Nanobody mutations at the interface with a KEOPS complex Pcc1-like subunit

The target, a KEOPS complex Pcc1-like subunit from the TACK group: MSGPPHEARLELKVAEKARLALFKALKPEVESKAPGCDVAMTFNGEKLIITFNARSLSRLRAVLNSYLRWIKSICEAIDVT

The starting binder, a 126-residue nanobody: EVQLVESGGGLVQPGGSLRLSCAASGFTFDGLYPIHWVRRAPGKGEELVARIRLVDGSTYYADSVKGRFTISADISKNTAYLQMNSLRVEDTAVYYCARDNELSIGYEGSYDFDHWGQGTLVTVSS

This is the structural model for those sequences.
């Protein structure tokens, strides 16, 4: 079943004004212990870095895609306002 | 301009208490920037003493001060505090307030201090 851990790193440039909104929206997702994938998140200046460590490639893909959709939705909401 | 100004240091006997203040200007404590207390003793390197994140209220303390020191903040005064109780000679140091440009979720990690105060001296001696 398990092989070596599967890792991914997502780096995005985010405007300082979007930092708080993204932090608040993503915090509950990162803190939930999704089975099979550990997630950590860091903001530093205008960078948002998310790291993923998953037990399987399919789990990694699923979680990564969920975060990308979530981030897109949040950024679209910020752009409208 | 971002400024941090520490105050409240002084001479105190072992077992005594002090309360340090860190008054901020040029930014608001209420979200984006964790605030740390860092100390530097003669002949020793820097030690990260305590951190507060106002966005979620979470705190961190070095093992050497757990149970004795408490970090807090008053957003309306834009001021952070370090309450130091049961002071020991080993707590003698210059204490600095530092602003952290890094905001993380997950296990504790790195920090990136972009502004520091001038420091306030705490001397614990008989």
């Amino acid at each position: 079943m398990s092989g070596p851990p599967h890792e991914a790193r997502l780096e995005l440039k985010v405007a300082e004004k979007a930092r708080l909104a993204l932090f608040k929206a993503l915090k509950p997702e990162v803190e939930s212990k999704a089975p099979g994938c550990d997630v950590a998140m860091t903001f530093n200046g205008e960078k948002l870095i998310i790291t993923f460590n998953a037990r399987s490639l399919s789990r990694l893909r699923a979680v990564l895609n969920s975060y990308l959709r979530w981030i897109k939705s949040i950024c679209e909401a910020i752009d409208v306002t | 301009e971002v400024q941090l100004v520490e105050s409240g240091g002084g001479l105190v006997q072992p077992g005594g208490s002090l309360r340090l203040s860190c008054a901020a200007s040029g930014f608001t404590f209420d979200g984006l920037y964790p605030i740390h207390w860092v100390r530097r003793a003669p002949g020793k390197g820097e030690e990260l003493v305590a951190r507060i994140r106002l966005v979620d209220g979470s705190t961190y303390y070095a093992d050497s001060v757990k149970g004795r020191f408490t970090i807090s903040a008053d957003i309306s005064k834009n001021t952070a505090y370090l309450q130091m109780n049961s002071l020991r000679v080993e707590d003698t140091a210059v204490y600095y307030c530092a602003r952290d440009n890094e905001l993380s979720i997950g296990y504790e990690g790195s920090y990136d201090f972009d502004h520091w105060g001038q420091g306030t001296l705490v001397t614990v001696s008989s």

The site has a helical part (target Glu16, Arg19, Leu20, Phe23, Lys24, Lys27, Val30 and Glu31) and a strand (target Val39 to Asn44) that leads into a loop at target Gly45. At the start, the binder's CDR1 and CDR2 rest on the helical part, while CDR3 pairs with the strand through backbone hydrogen bonds.

Numbering is sequential along each chain, with no antibody scheme, and residues belong to the binder unless marked as the target's. All structures and binding effects here are computed, not measured. Each candidate is built on, and compared with, the best design so far, called the template.

Candidate 1. Variant p.Leu32Lys + p.Ile105Val gives a large loss in predicted affinity. In the template, Leu32 in CDR1 lies against target Arg19 and Leu20, and Ile105 in CDR3 sits among target Phe23, Lys27, Val30, Glu31 and Met41. The candidate cannot be placed reliably on the target. Lysine near an arginine may be repelled, and valine offers less nonpolar surface, but the two effects cannot be separated.

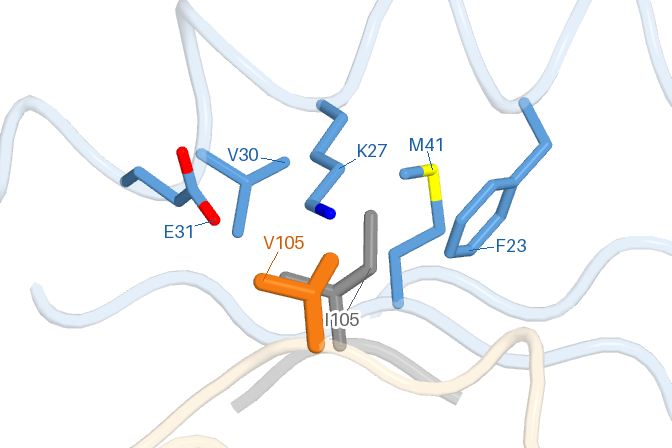
The p.Ile105Val site, with the old side chain in gray, the new one in orange, and target Phe23, Lys27, Val30, Glu31 and Met41 in blue. In every panel, a dashed line is a polar contact in that particular model; the description keeps to bonds found in a majority of the models.

Candidate 2. The p.Leu103Ala + p.Asp112Ser variant is dropped, as it is predicted to bind far worse. In the template's CDR3, Leu103 touches target Phe23 and pairs its backbone with target Phe43, while Asp112 hydrogen-bonds to target Asn44. No trustworthy complex emerges. Both replacements are shorter, so either might fall short of its partner.

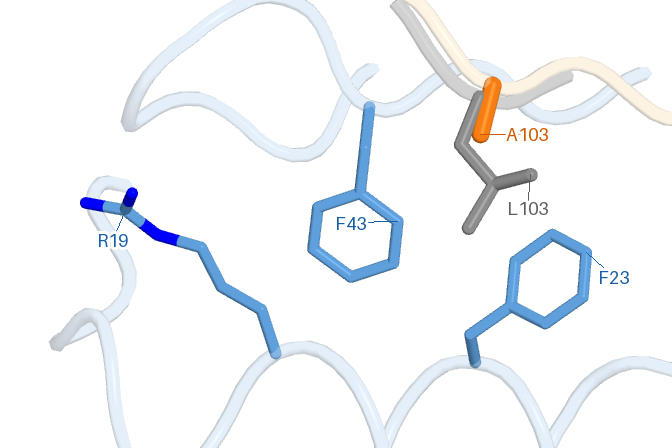
The p.Leu103Ala mutation beside target Arg19, Phe23 and Phe43.

Candidate 3. Swap in p.Ser104Arg + p.Tyr111Ser and the nanobody ends up a much weaker binder in the model. Ser104 normally sits against target Thr42 and hydrogen-bonds to it, whereas Tyr111 has no lasting target contact. With the new binding mode uncertain, the cause could be the bulky arginine or an indirect effect of removing the tyrosine from CDR3.

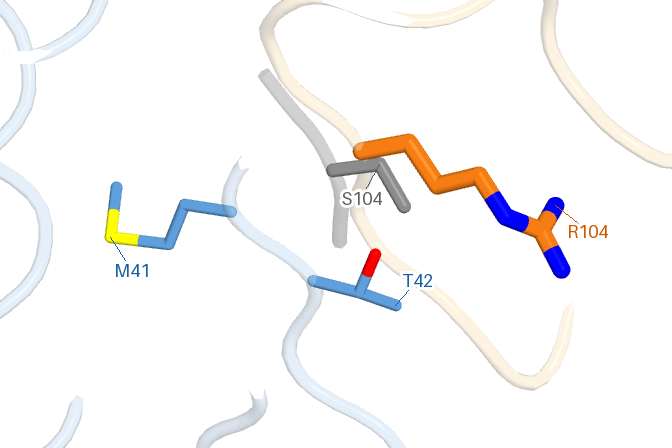
The p.Ser104Arg mutation with target Met41 and Thr42.

Candidate 4. Per the model, p.Glu102Thr + p.Tyr107Ser probably boosts affinity. Glu102 contacts target Thr42 and hydrogen-bonds to target Asn44, while the smaller threonine simply rests against that asparagine. Ser107 grazes target Ala40 and Thr42, where tyrosine has no stable contact, and Leu103 gains packing against target Phe43. Threonine favors extended backbones and may help CDR3 lie along the strand, although neither mutation is tested alone. Both enter the template.

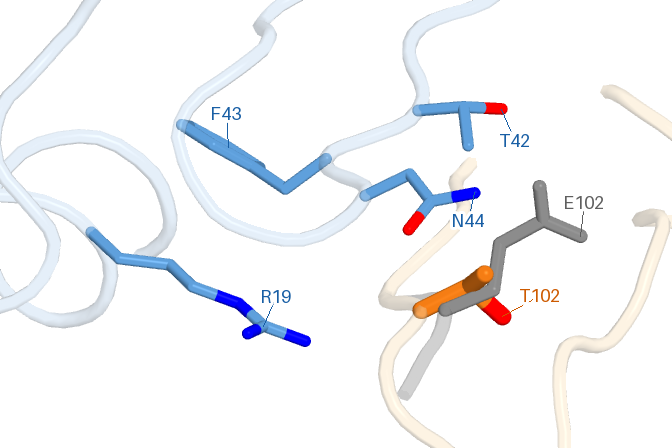
The p.Glu102Thr mutation near target Arg19, Thr42, Phe43 and Asn44.

Candidate 5. In terms of predicted binding, p.Tyr33Ala + p.Ile105Thr is a big step backward. In this template Tyr33 hydrogen-bonds to target Glu16, which an alanine side chain cannot do. Threonine would put a hydroxyl where Ile105 meets the nonpolar target Phe23, Val30 and Met41. Either could be costly, and there is no dependable structure to inspect.

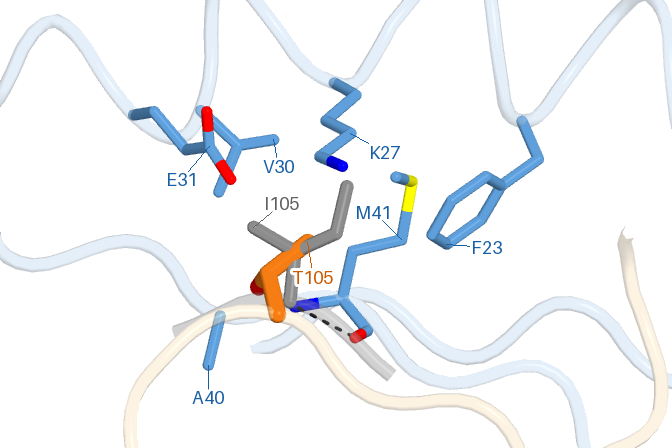
The p.Ile105Thr mutation among target Phe23, Lys27, Val30, Glu31 and Met41.

Candidate 6. Variant p.Leu103Tyr + p.Ile105Gly brings a steep fall in predicted affinity. Leu103 and Ile105 both lean on target Phe23 in the template, and their replacements leave the docking unresolved. Glycine removes the side chain and loosens a backbone that pairs with target Met41, a plausible cause, though the larger tyrosine may also fit poorly.

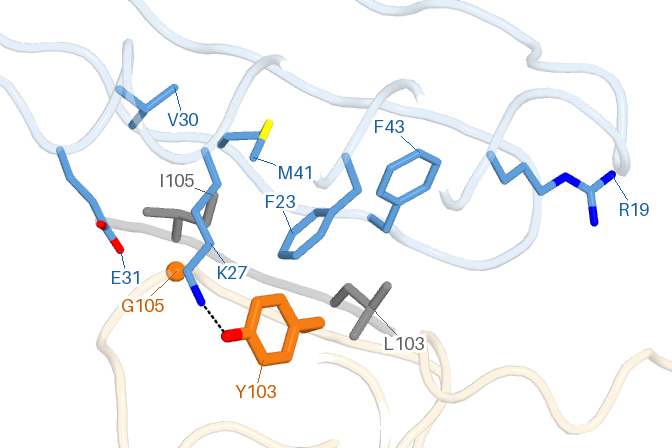
The p.Leu103Tyr + p.Ile105Gly pair, with target residues including Phe23, Val30, Met41 and Phe43.

Candidate 7. The p.Leu103Trp + p.Ser104His variant is set aside, with weaker predicted binding. Tryptophan keeps leucine's packing against target Phe23 and Phe43 and its backbone bond to the latter. Histidine, like serine, touches and hydrogen-bonds to target Thr42. The contacts therefore do not explain the loss, but the added bulk evidently reaches no new partners.

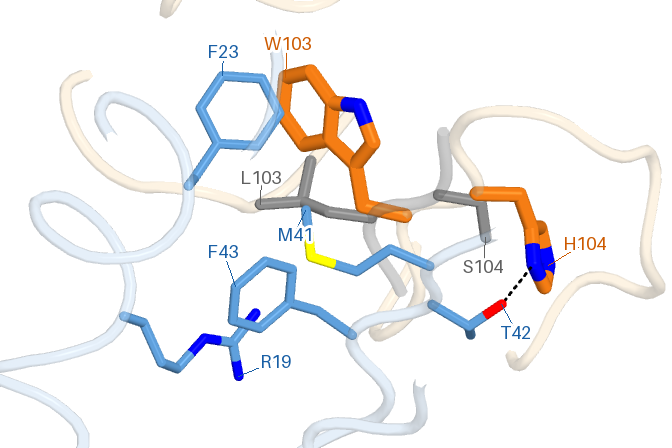
The p.Leu103Trp + p.Ser104His pair alongside target Phe23, Thr42 and Phe43.

Candidate 8. Swap in p.Gly31Ile + p.Asn101Asp and the binder is expected to end up far weaker. In the template, Gly31 only brushes target Leu20, while Asn101 in CDR3 hydrogen-bonds to target Arg19 through both side chain and backbone, and pairs with the backbone of target Gly45. Aspartate might seem a natural partner for arginine, yet no convincing bound arrangement appears. Crowding by isoleucine and loss of the asparagine amide are both possible reasons.

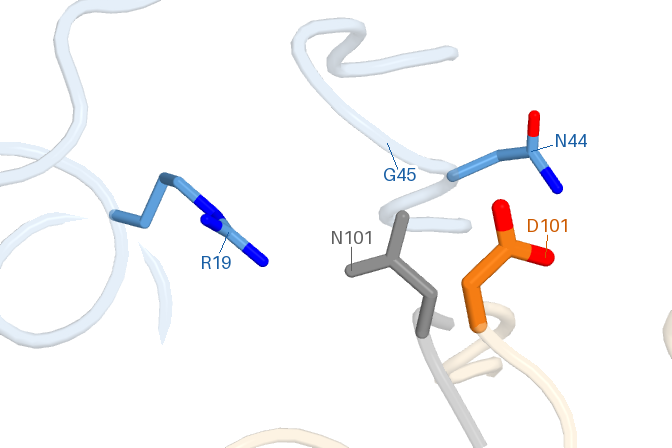
The p.Asn101Asp mutation with target Arg19, Asn44 and Gly45.

Candidate 9. Per the model, p.Asn101Glu + p.Ser107Arg probably lowers affinity. Glu101 keeps the backbone link to target Gly45 but loses the hydrogen bonds to target Arg19, despite its complementary charge. Arg107 does more than serine, packing against target Ala40 and hydrogen-bonding to target Thr51. One reading is that these additions cannot make up for the geometry asparagine provides.

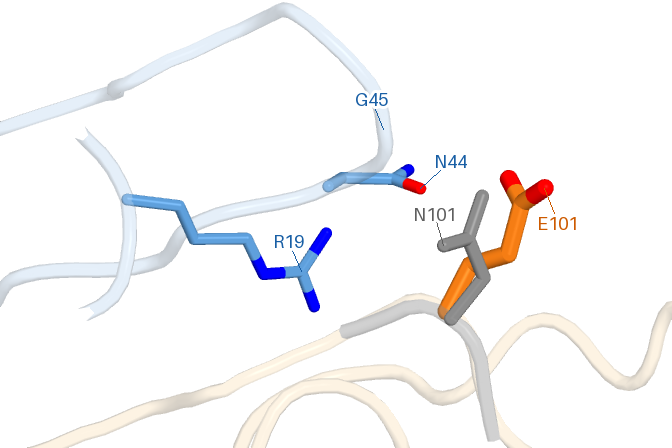
The p.Asn101Glu mutation near target Arg19, Asn44 and Gly45.

Candidate 10. For computed binding, p.Leu103Thr + p.Gly106Asn is an improvement over the template. Where Gly106 skims target Val39 and Ala40, asparagine hydrogen-bonds to the backbone of target Val30 and Val39 and rests on target Ala40, bridging helix and strand. Thr103 retains the contact with target Phe23 and the backbone bond to target Phe43, but stops packing against the latter. Elsewhere, Leu32 now reaches both phenylalanines, Tyr33 bonds to target Arg19, and Ile105 loses its packing with target Met41. The asparagine bridge is an appealing explanation, but it is not isolated. Both mutations are carried forward.

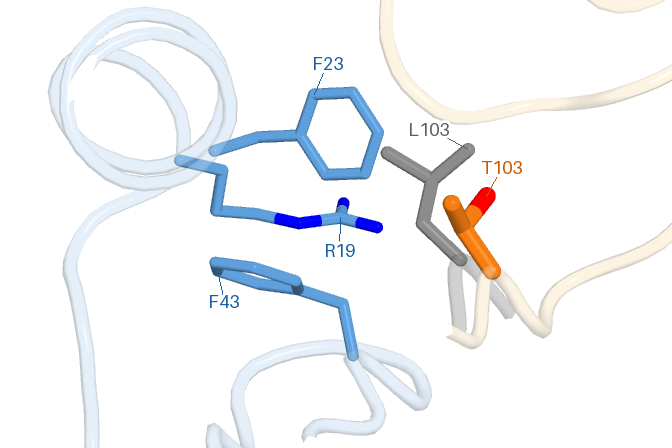
The p.Leu103Thr mutation beside target Arg19, Phe23 and Phe43.

Candidate 11. Variant p.Ser104Arg + p.Ser110Pro leaves predicted affinity near parity. Arg104 still lies against target Thr42, without serine's hydrogen bond, and position 110 has no persistent contact before or after. Ile105 regains packing with target Met41, while Tyr33 loses its bond to target Glu16. The template stays. This tolerance of arginine casts suspicion on p.Tyr111Ser in candidate 3, although the background differs.

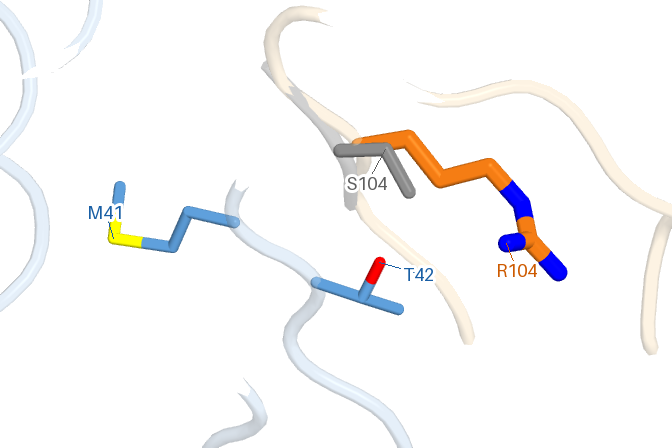
The p.Ser104Arg mutation next to target Met41 and Thr42.

Candidate 12. The p.Tyr33Leu + p.Ile105Thr variant is discarded, with far worse modelled binding. Leucine cannot reproduce the hydrogen bonds from Tyr33 to target Glu16 and Arg19, and threonine again brings polarity close to target Phe23 and Val30. The model finds no credible placement. As in candidate 5, both positions change together, so their shares of the loss are unknown.

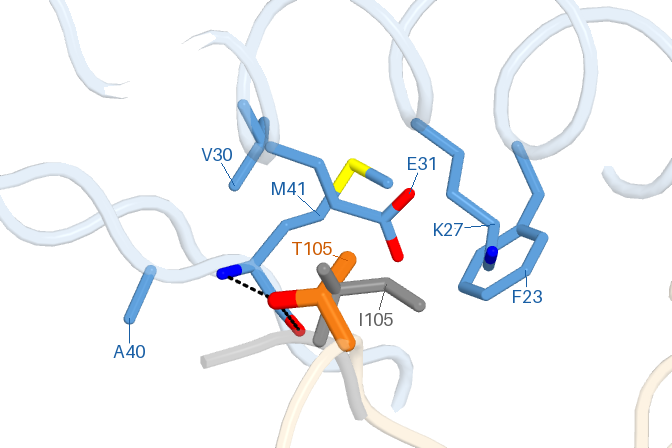
The p.Ile105Thr mutation with target Phe23, Lys27, Val30, Glu31 and Met41.

Candidate 13. Swap in p.Leu32Trp + p.Ile105Val and the nanobody is predicted to bind much like the template, which is retained. Tryptophan covers target Arg19, Leu20, Phe23 and Phe43, just as leucine does. Valine keeps isoleucine's contacts and adds packing with target Met41. Asn101 gains a hydrogen bond to target Asn44, while Tyr33 loses its bond to target Glu16 and Val55 its packing with target Lys24. Nonpolar substitutes seem acceptable here, making lysine the likelier problem in candidate 1.

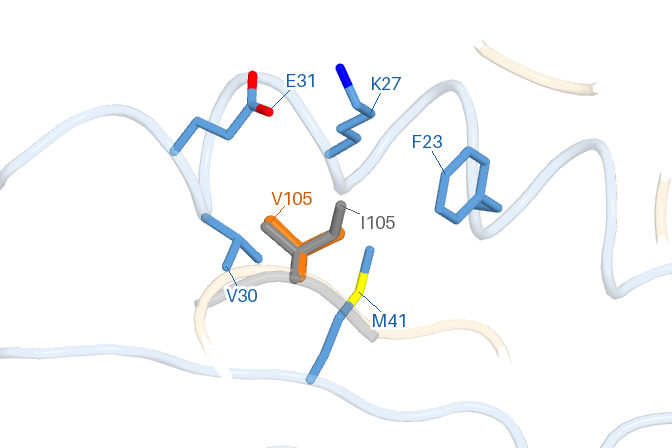
The p.Ile105Val mutation among target Phe23, Lys27, Val30, Glu31 and Met41.

Candidate 14. According to the model, p.Asn106Ser + p.Ser107Gly probably reduces affinity. Ser106 makes only glancing contacts, without asparagine's bonds to the backbone of target Val30 and Val39, and Gly107 just grazes target Ala40. Tyr33 also loses its bonds to target Glu16 and Arg19. Extra packing by Arg53, Thr103 and Ile105 does not compensate. Serine may be too short to span helix and strand, and glycine may make the loop too mobile.

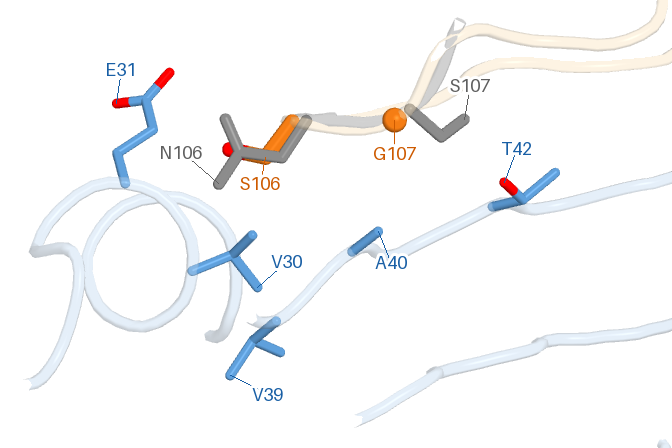
The p.Asn106Ser + p.Ser107Gly pair with target Val30, Glu31, Val39, Ala40 and Thr42.

Candidate 15. In terms of predicted binding, p.Val55Ala + p.Ser104Arg is neither a clear gain nor a clear loss. Val55 in CDR2 touches target Leu20, Phe23 and Lys24, whereas alanine reaches only the phenylalanine. Arg104 again gives up the hydrogen bond to target Thr42, but Ser107 now bonds there. New packing of Tyr33 with target Arg19 and Ile105 with target Met41 may also offset the losses. The template is unchanged.

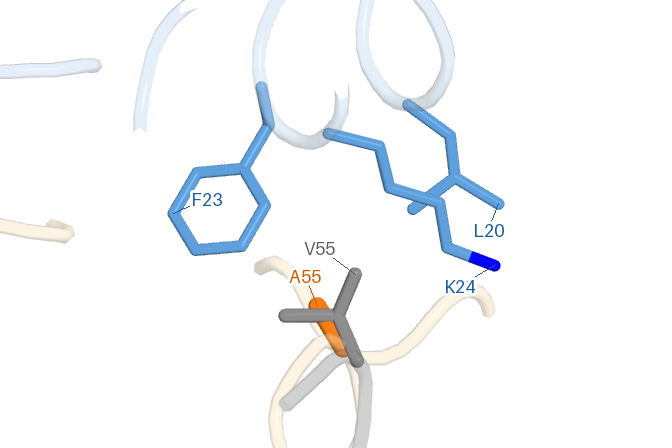
The p.Val55Ala mutation facing target Leu20, Phe23 and Lys24.

Candidate 16. Variant p.Phe29Leu + p.Gly31Asp yields a gain in predicted affinity. Neither CDR1 position holds a stable contact in the template, and Leu29 still has none. Asp31, however, forms a salt bridge with target Arg19. That attraction plausibly outweighs the nearby negative charge of target Glu16 and the loss of Tyr33's bond to that glutamate, though Leu29 could help indirectly. Both mutations join the template.

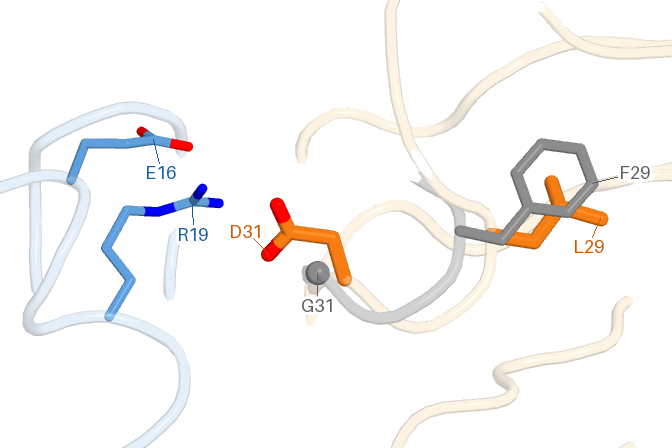
The p.Phe29Leu + p.Gly31Asp pair with target Glu16 and Arg19.

Candidate 17. The p.Thr102Arg + p.Ser104Arg variant is dropped, since its computed binding is far worse. Arg102 rests on target Asn44 as threonine does, and Arg104 stays against target Thr42 while Ser107 takes over the hydrogen bonding. Such modest changes do not account for so large a loss. Because Arg104 is tolerated in candidates 11 and 15, the suspect is Arg102, or having two positive side chains so close together.

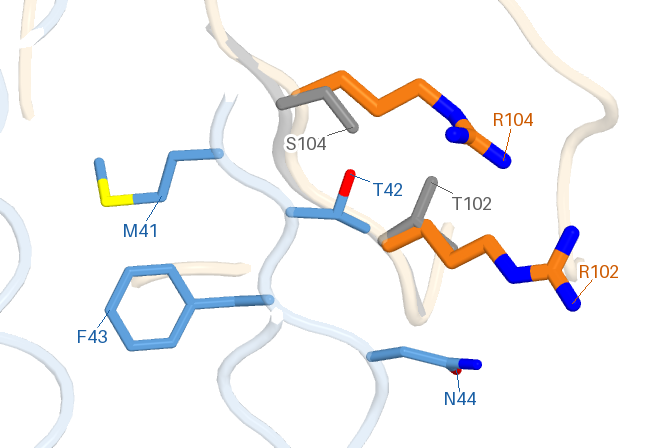
The p.Thr102Arg + p.Ser104Arg pair along target Met41, Thr42, Phe43 and Asn44.

The best design overall is candidate 16, which is predicted to bind far better than the start and has a confidently modelled interface. It carries p.Phe29Leu + p.Gly31Asp + p.Glu102Thr + p.Leu103Thr + p.Gly106Asn + p.Tyr107Ser.

Its sequence: EVQLVESGGGLVQPGGSLRLSCAASGFTLDDLYPIHWVRRAPGKGEELVARIRLVDGSTYYADSVKGRFTISADISKNTAYLQMNSLRVEDTAVYYCARDNTTSINSEGSYDFDHWGQGTLVTVSS

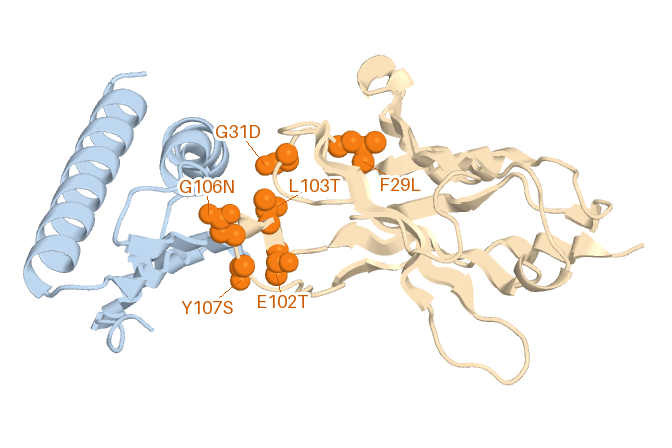
The whole final complex, with the target in pale blue, the binder in pale orange, and side chains that differ from the start as orange spheres.

For this target, the predictions favor a CDR3 that follows the strand, with the backbone at positions 101, 103 and 105 bonding to target Gly45, Phe43 and Met41, respectively. The preferred side chains there are compact and uncharged: asparagine at 101, threonine at 102 and 103, and serine at 104, although arginine can be tolerated at 104. Position 105 suits a branched nonpolar residue, isoleucine or valine, and asparagine at 106 reaches the backbone of both helix and strand.

On the helical side, the predictions favor a nonpolar residue at 32 covering target Leu20, Phe23 and Phe43, and a small nonpolar one at 55. Acidic residues complete this face, with Asp31 meeting target Arg19 and Asp56, which is never varied, meeting target Lys27.

The changes to avoid are those found in candidates with weaker predicted binding: isoleucine at 31, lysine at 32, acids at 101, arginine at both 102 and 104, alanine or large aromatics at 103, threonine or glycine at 105, serine at 106, and removal of Tyr33 or Tyr111. Every candidate changes two residues at once, so each of these preferences is an inference from paired mutations.